User: The target is a DUF3124 domain-containing protein from Cyanophyceae.

Target sequence: MLLTACDAPKNNIPSPTSSPQVEPLTRITQPGTAISVKPEQIVISKGQIVYVPVYSHIYHGDKQEQFPLTVTLSIRNTSLTETIVIRSVRYYNSGGKLVKEHTEGNLQLPALATTEFFIPQQDSSGGSGANFIVEWVSEKKTVTEPIIEAVMISTRLQQGISFVTLGHVIQNIKP

Starting minibinder: EEYAENPSDALKKAYEYVEKNAEELIKEVEESGEPVKDFYQHYRDKDGNRYEVRISVQKKEDGTYKAFLLNRYSPAQ

The predicted pose of the binder on its target:
């Protein structure tokens, strides 16, 4: 218990900042300040930051009606042999505000595998000018680029609406 | 930028930085109003190899925080 500084503050005596009970991977912290940590390492030889346009809704009837859309982001590793690593998948609204980080740490995507991320139809927080920002990397310079795209679907119309937006590379990551 | 002997040492030092500064990192994420914020620590060894540790601090639904540390190793060559 490290309650000394909280229970009896002293005028000139600095309090201990921590009192680990085990070697540095274990720490007793105050409620509301706990952080669990997951370290990983990679040697980056190639990578990209990819912008994917997203519509959480579209307008109809001279902009008098909004039709909400389900969004599926698809990341497809086109390499026949190499794994890629997805470092982040971040969803931004039409105002450019970060809404959600969809990954928990690095995501390994094996050769020819696909991973998907989903914005449900009732989630209108993105707007018609939202986007995903996807960062992927590889330890191999020769890896082919993944195909990254978003599928928007609505079934609220009589016939349904679906369309796809393509990802656009906005930055190359150099080693 | 500080010294790190090797990639494991860079991760250890970045881990120690998170442990020592947990309250401030959490505060910055909360003040941003965003679900994640990235922080960076930079190290160099005696051979000129570089280590950039990205610390992504995410707020979880249960009110706890998780930090993901990724060490990007760049050889001096």
């Amino acid at each position: 218990m490290l309650l000394t500084a909280c229970d009896a503050p002293k005028n000139n005596i600095p309090s201990p900042t921590s009192s680990p009970q085990v070697e540095p991977l274990t720490r007793i912290t105050q409620p509301g300040t706990a952080i669990s940590v997951k370290p990983e390492q990679i040697v980056i030889s190639k990578g990209q930051i990819v912008y994917v346009p997203v519509y959480s809704h579209i307008y109809h009837g001279d902009k008098q009606e909004q039709f909400p859309l389900t969004v599926t982001l698809s990341i497809r590793n086109t390499s026949l042999t190499e794994t890629i690593v997805i470092r982040s998948v971040r969803y931004y609204n039409s105002g450019g505000k970060l809404v959600k980080e969809h990954t928990e740490g690095n995501l390994q995507l094996p050769a020819l595998a696909t991973t998907e991320f989903f914005i449900p139809q009732q989630d209108s927080s993105g707007g018609s000018g939202a986007n995903f920002i996807v960062e992927w990397v590889s330890e191999k310079k020769t890896v082919t680029e993944p195909i990254i795209e978003a599928v928007m679907i609505s079934t609220r119309l009589q016939q349904g609406i679906s369309f796809v937006t393509l990802g656009h590379v906005i930055q190359n990551i150099k080693p | 930028e500080e010294y790190a002997e090797n990639p494991s040492d860079a991760l250890k030092k970045a881990y120690e930085y998170v442990e020592k500064n947990a309250e401030e990192l959490i505060k910055e994420v909360e003040e941003s109003g965003e679900p994640v914020k990235d922080f960076y620590q930079h190290y160099r060894d005696k051979d000129g190899n570089r280590y950039e540790v990205r610390i992504s601090v995410q707020k979880k639904e249960d009110g706890t925080y998780k930090a993901f540390l990724l060490n990007r190793y760049s050889p001096a060559q």

All structures and binding outcomes here are computed, with no experimental backing.

How does mutating the binder's tyrosine 15 to lysine, glutamine 58 to arginine and lysine 66 to threonine affect binding?

Reply: Negatively, in the prediction. No reliable pose emerges. Originally, Tyr15 rests against target Pro24 and Val37, Gln58 hydrogen-bonds to target Thr103, and Lys66 pairs with target Glu104; any of these could matter.

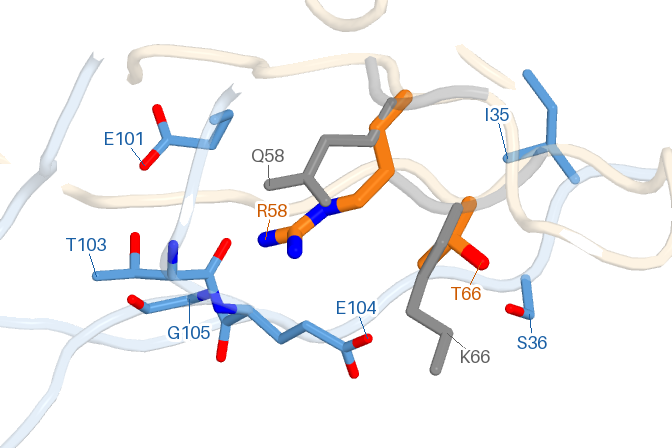
Glutamine 58 to arginine and lysine 66 to threonine, overlaid on the earlier pose near target Thr103 and Glu104, with old side chains gray, new ones orange and the target blue. Only one of the repeated predictions is pictured each time, with dashes for its possible hydrogen bonds; the text goes by what most predictions agree on, which may be fewer bonds.

User: Would phenylalanine 68 to histidine with asparagine 71 to lysine destabilise the complex?

Reply: Yes, it is likely destabilised. The more polar His68 loses phenylalanine's packing against target Lys38 and Glu104, though it reaches Glu40. Lys71 lacks asparagine's hydrogen bonds to target Gln41 and Ile42.

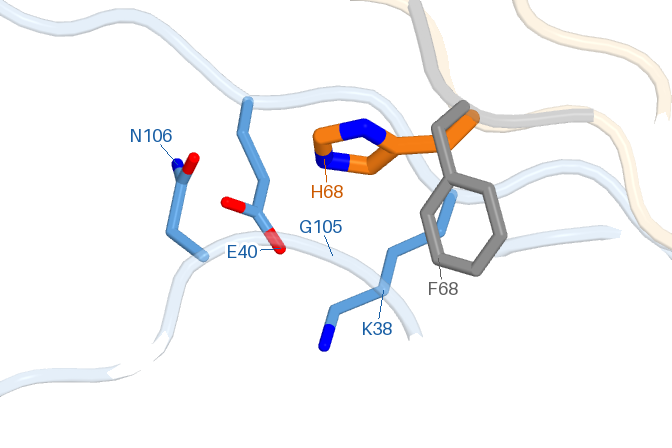
Phenylalanine 68 to histidine near target Lys38 and Glu40, with the old binder overlaid on the new pose.

User: Categorise asparagine 6 to serine, alanine 67 to leucine and arginine 72 to tyrosine.

Reply: Predicted affinity-enhancing, making this the baseline. Arg72 touched target Ile44 and Lys174; Tyr72 lies against target Ile42, Ile44, Arg87 and Asn106, hydrogen-bonding to the last. A neutral ring plausibly suits this partly greasy, partly positive patch. Leu67 shifts its backbone pairing from target Ser36 and Lys38 to Ala34 and Ser36, while position 6 makes no steady contact. No mutation's share is isolated.

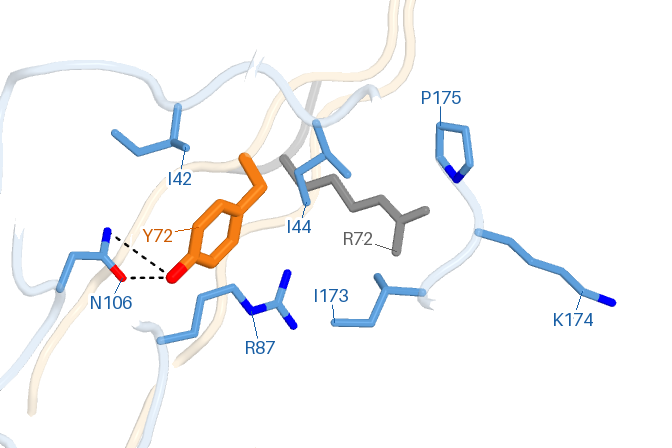
Arginine 72 to tyrosine near target Ile42, Ile44, Arg87 and Asn106.

User: What's the effect of valine 18 to aspartate with glutamate 30 to valine?

Reply: Negative, as modelled. Val18 packed against target Ile35, a hydrophobic contact that charged aspartate doesn't keep. Neither residue at position 30 steadily touches the target.

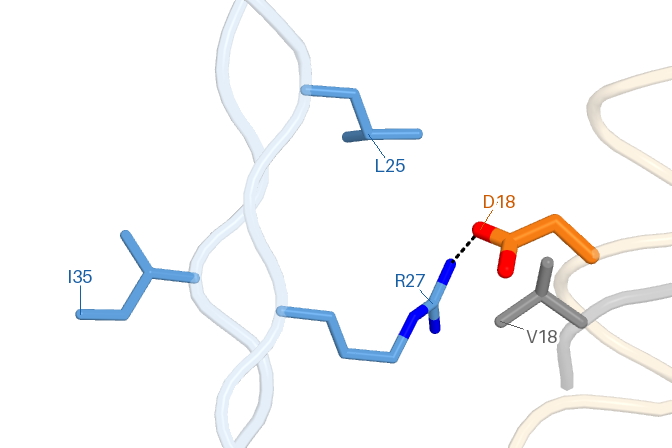
Valine 18 to aspartate near target Arg27 and Ile35.

User: Would valine 36 to isoleucine, leucine 67 to isoleucine and leucine 70 to lysine destabilise the complex?

Reply: Yes, probably severely, with no dependable pose. Lys70 would put positive charge beside target Lys38, where leucine packed. The isoleucines might also fit poorly by target Leu98 and Ile35.

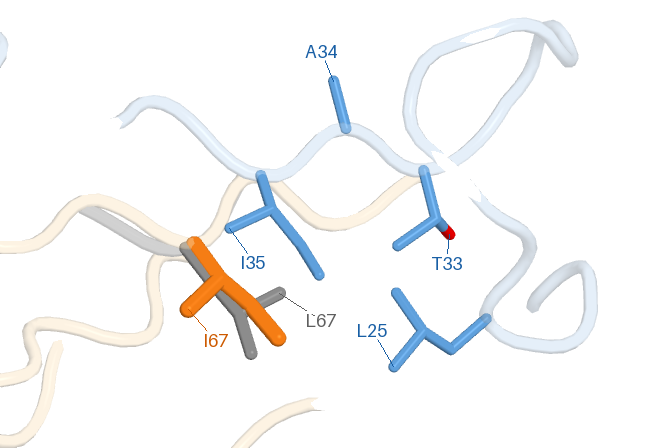
Leucine 67 to isoleucine, overlaid on the earlier pose near target Ala34 and Ile35.

User: Categorise glycine 63 to alanine, leucine 69 to glycine and leucine 70 to methionine.

Reply: Predicted affinity-reducing. Gly69 loses backbone bonds to target Ser36 and Lys38 and packing on Val37, perhaps because glycine loosens the strand. Met70 moves to the patch around target Ile42 and Ile44, apparently without compensating. Position 63 stays out of contact.

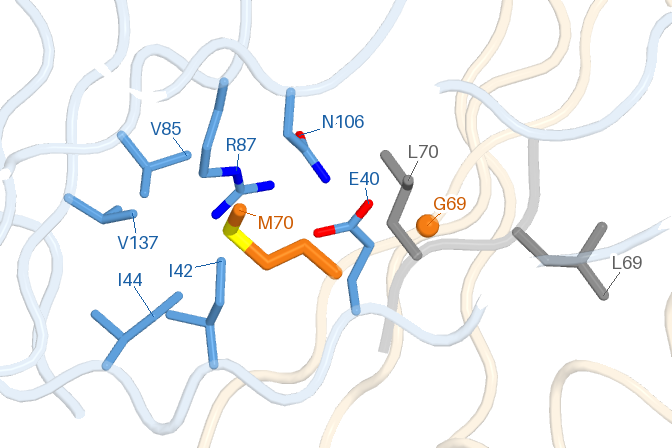
Leucine 69 to glycine and leucine 70 to methionine near target Glu40, Ile42 and Ile44.

User: What do proline 7 to glutamate and glutamate 52 to leucine do to binding?

Reply: The predicted effect is strongly negative. Pro7 sat against target Gln41, which Glu7 only grazes. Leu52 loses a faint contact with target Arg87, and binder Asn71 loses its backbone bond to target Ile42 as the pose shifts.

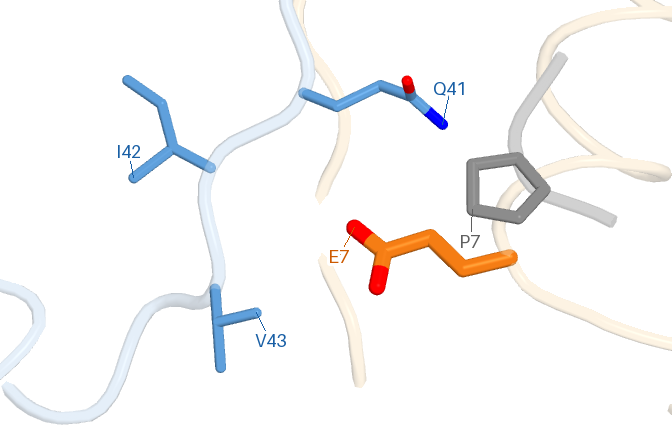
Proline 7 to glutamate near target Gln41, Ile42 and Val43.

User: Would asparagine 71 to serine with tyrosine 73 to tryptophan destabilise the complex?

Reply: No, it is likely stabilised greatly, and this becomes the baseline. Ser71 keeps the backbone bond to target Ile42 and adds packing on Gln41, while binder Ser74 gains a bond to target Ile44. Trp73 retains tyrosine's partners, perhaps covering target Gln41 and Val43 better with its larger ring. These modest changes don't fully explain the gain.

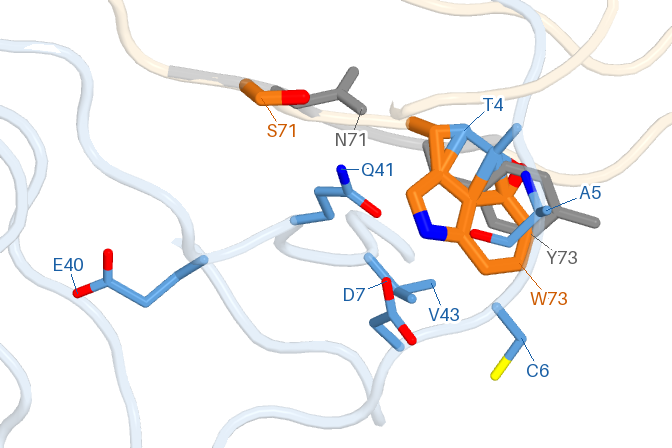
Asparagine 71 to serine and tyrosine 73 to tryptophan near target Gln41 and Val43.

User: Categorise arginine 50 to tyrosine with leucine 67 to alanine.

Reply: Strongly affinity-reducing, by prediction. Tyr50 loses arginine's hydrogen bond to target Pro175. Ala67 returns to its original pairing with target Ser36 and Lys38, suggesting the strand slips back, and binder Glu52 loses its salt bridge to target Arg87.

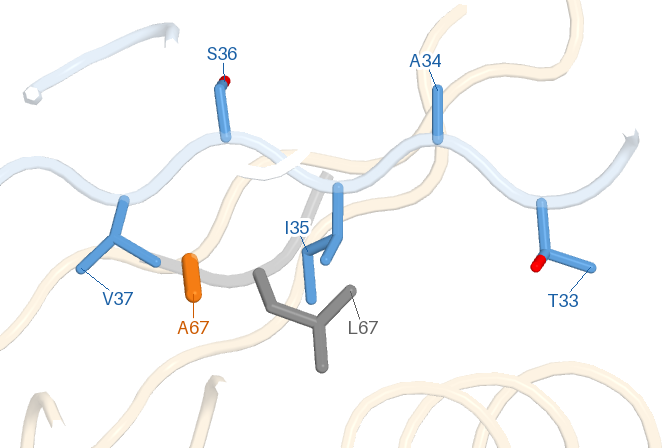
Leucine 67 to alanine near target Ile35, Ser36 and Val37.

User: What's the effect of tyrosine 51 to arginine with leucine 70 to phenylalanine?

Reply: Negative, as computed. Phe70 adds target Glu104 and Asn106 to leucine's contacts, but binder Gln58 loses its bond to target Thr103, so the ring may displace its surroundings. Position 51 makes no steady contact but could affect the fold.

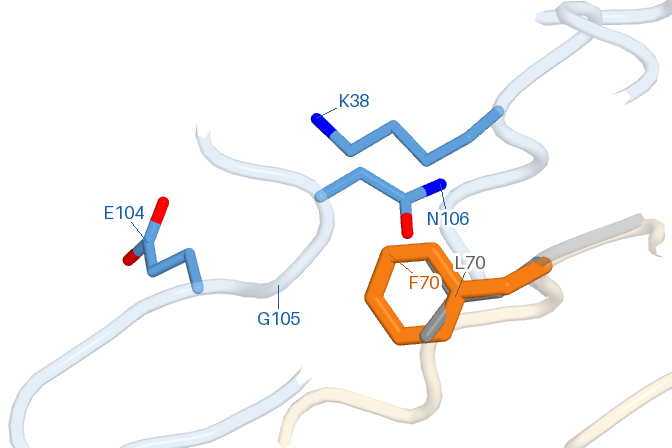
Leucine 70 to phenylalanine near target Lys38, Glu104 and Asn106.

User: Would glutamate 30 to alanine, arginine 44 to valine and phenylalanine 68 to arginine destabilise the complex?

Reply: Yes, likely badly, leaving no trustworthy pose. Phe68 lay against target Ser36, Lys38 and Glu104, where arginine may be a poor substitute for a flat, hydrophobic ring. The other two positions had little or no contact.

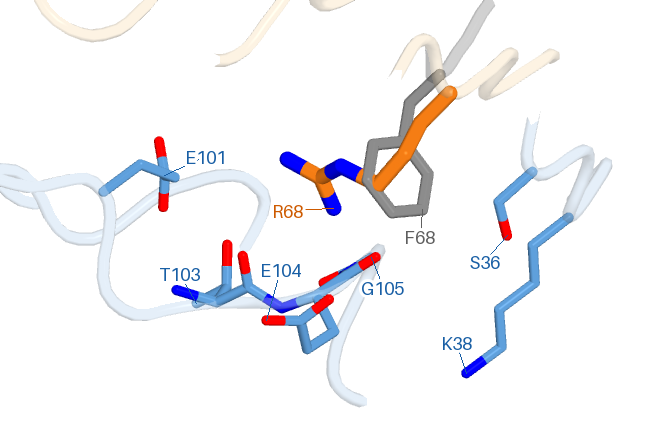
Phenylalanine 68 to arginine near target Ser36, Lys38 and Glu104.

User: Categorise aspartate 38 to tyrosine with leucine 67 to phenylalanine.

Reply: Expected to be sharply affinity-reducing, with no convincing pose. Tyr38 cannot form aspartate's salt bridge to target Arg90, and Phe67 may crowd the pairing with target Ala34 and Ser36.

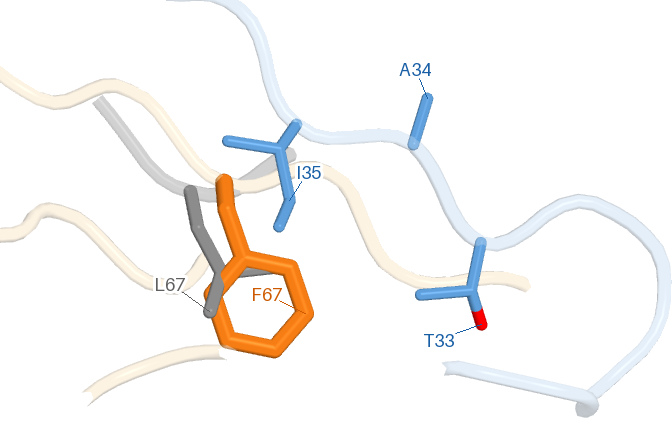
Leucine 67 to phenylalanine near target Ala34 and Ile35.

User: How do glutamate 52 to glutamine, phenylalanine 68 to tyrosine and leucine 69 to glycine affect binding?

Reply: Very negatively, in the model. Neutral Gln52 loses the salt bridge to target Arg87, Tyr68 trades phenylalanine's contacts for target Gly105 alone, and Gly69 again gives up leucine's backbone bonds and packing.

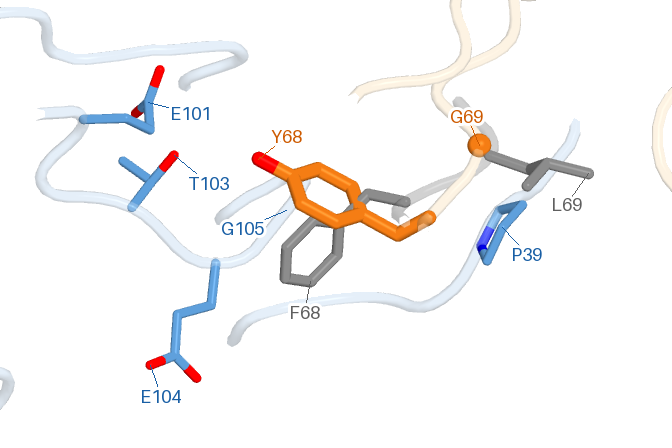
Phenylalanine 68 to tyrosine and leucine 69 to glycine near target Pro39 and Gly105, with the old binder overlaid on the new pose.

User: Would glutamate 1 to leucine, proline 35 to glutamate and leucine 69 to glutamate destabilise the complex?

Reply: Yes, probably heavily; no credible pose is found. Pro35 and Leu69 covered target Leu98 and Val37, hydrophobic residues that likely suit glutamate poorly. Position 1 had no steady contact.

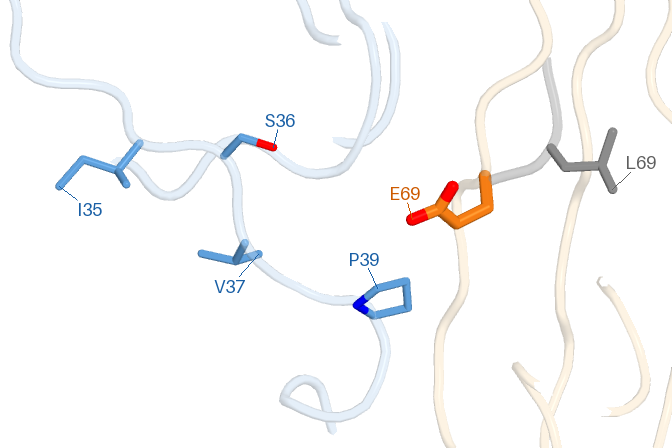
Leucine 69 to glutamate near target Val37 and Pro39.

User: Categorise proline 35 to phenylalanine, aspartate 45 to isoleucine and arginine 50 to tyrosine.

Reply: Predicted strongly affinity-reducing. Phe35 touches target Val99 instead of Leu98, Tyr50 again lacks the bond to target Pro175, and binder Ser74 loses its bond to target Ile44. Position 45 remains out of contact.

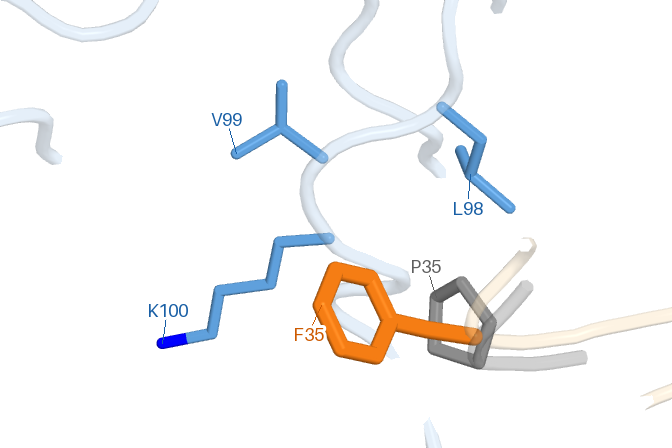
Proline 35 to phenylalanine near target Leu98 and Val99.

User: What's the effect of glutamate 61 to proline with leucine 70 to arginine?

Reply: Strongly negative, as predicted. Pro61 loses glutamate's salt bridge to target Lys100. Arg70 gains hydrogen bonds to the backbone of target Ser36 and Glu104, but sits close to target Lys38, which probably repels it.

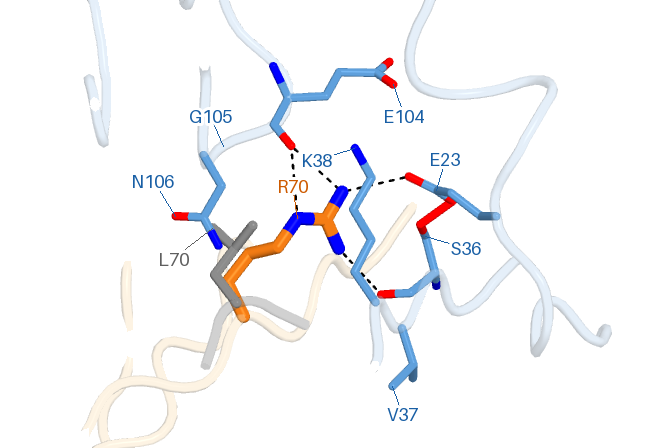
Leucine 70 to arginine near target Ser36, Lys38 and Glu104.

User: Which design is best overall, and what does this target want?

Reply: The baseline carrying Ser6, Leu67, Ser71, Tyr72 and Trp73 has a confidently modelled interface and far better predicted binding than the start.

Final sequence: EEYAESPSDALKKAYEYVEKNAEELIKEVEESGEPVKDFYQHYRDKDGNRYEVRISVQKKEDGTYKLFLLSYWSPAQ

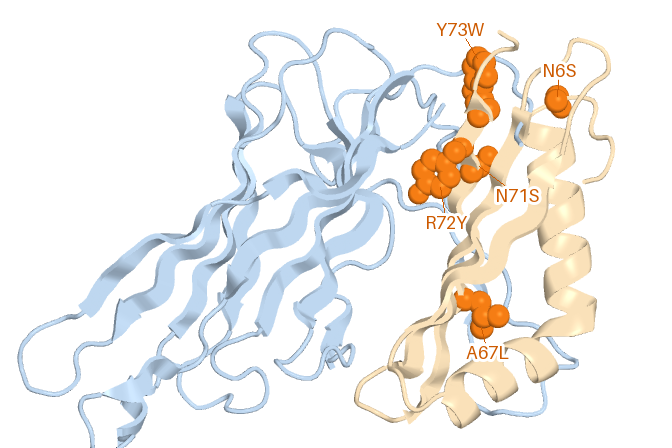
The final complex, with the target pale blue, the binder pale orange and mutated side chains as orange spheres.

The predictions favor a binder strand pairing backbone to backbone along target Ala34 to Ile44. On it they favor leucines at 67, 69 and 70, phenylalanine at 68, serine at 71, and aromatics at 72 and 73 covering target Ile42, Val43 and Ile44. Binder Tyr15 and Val18 supply hydrophobic cover for target Ile35 and Val37, as Pro35 and Val36 do for target Leu98.

Around this, complementary charges are favored: binder Asp38, Glu52, Lys60 and Glu61 face target Arg90, Arg87, Glu104 and Lys100, respectively, while binder Arg50 hydrogen-bonds to target Pro175.

The predictions argue against glycine at 69, charge on hydrophobic contacts, positive residues beside target Lys38 and breaking the salt bridges. Since every design combines mutations, these single-position preferences remain inferences.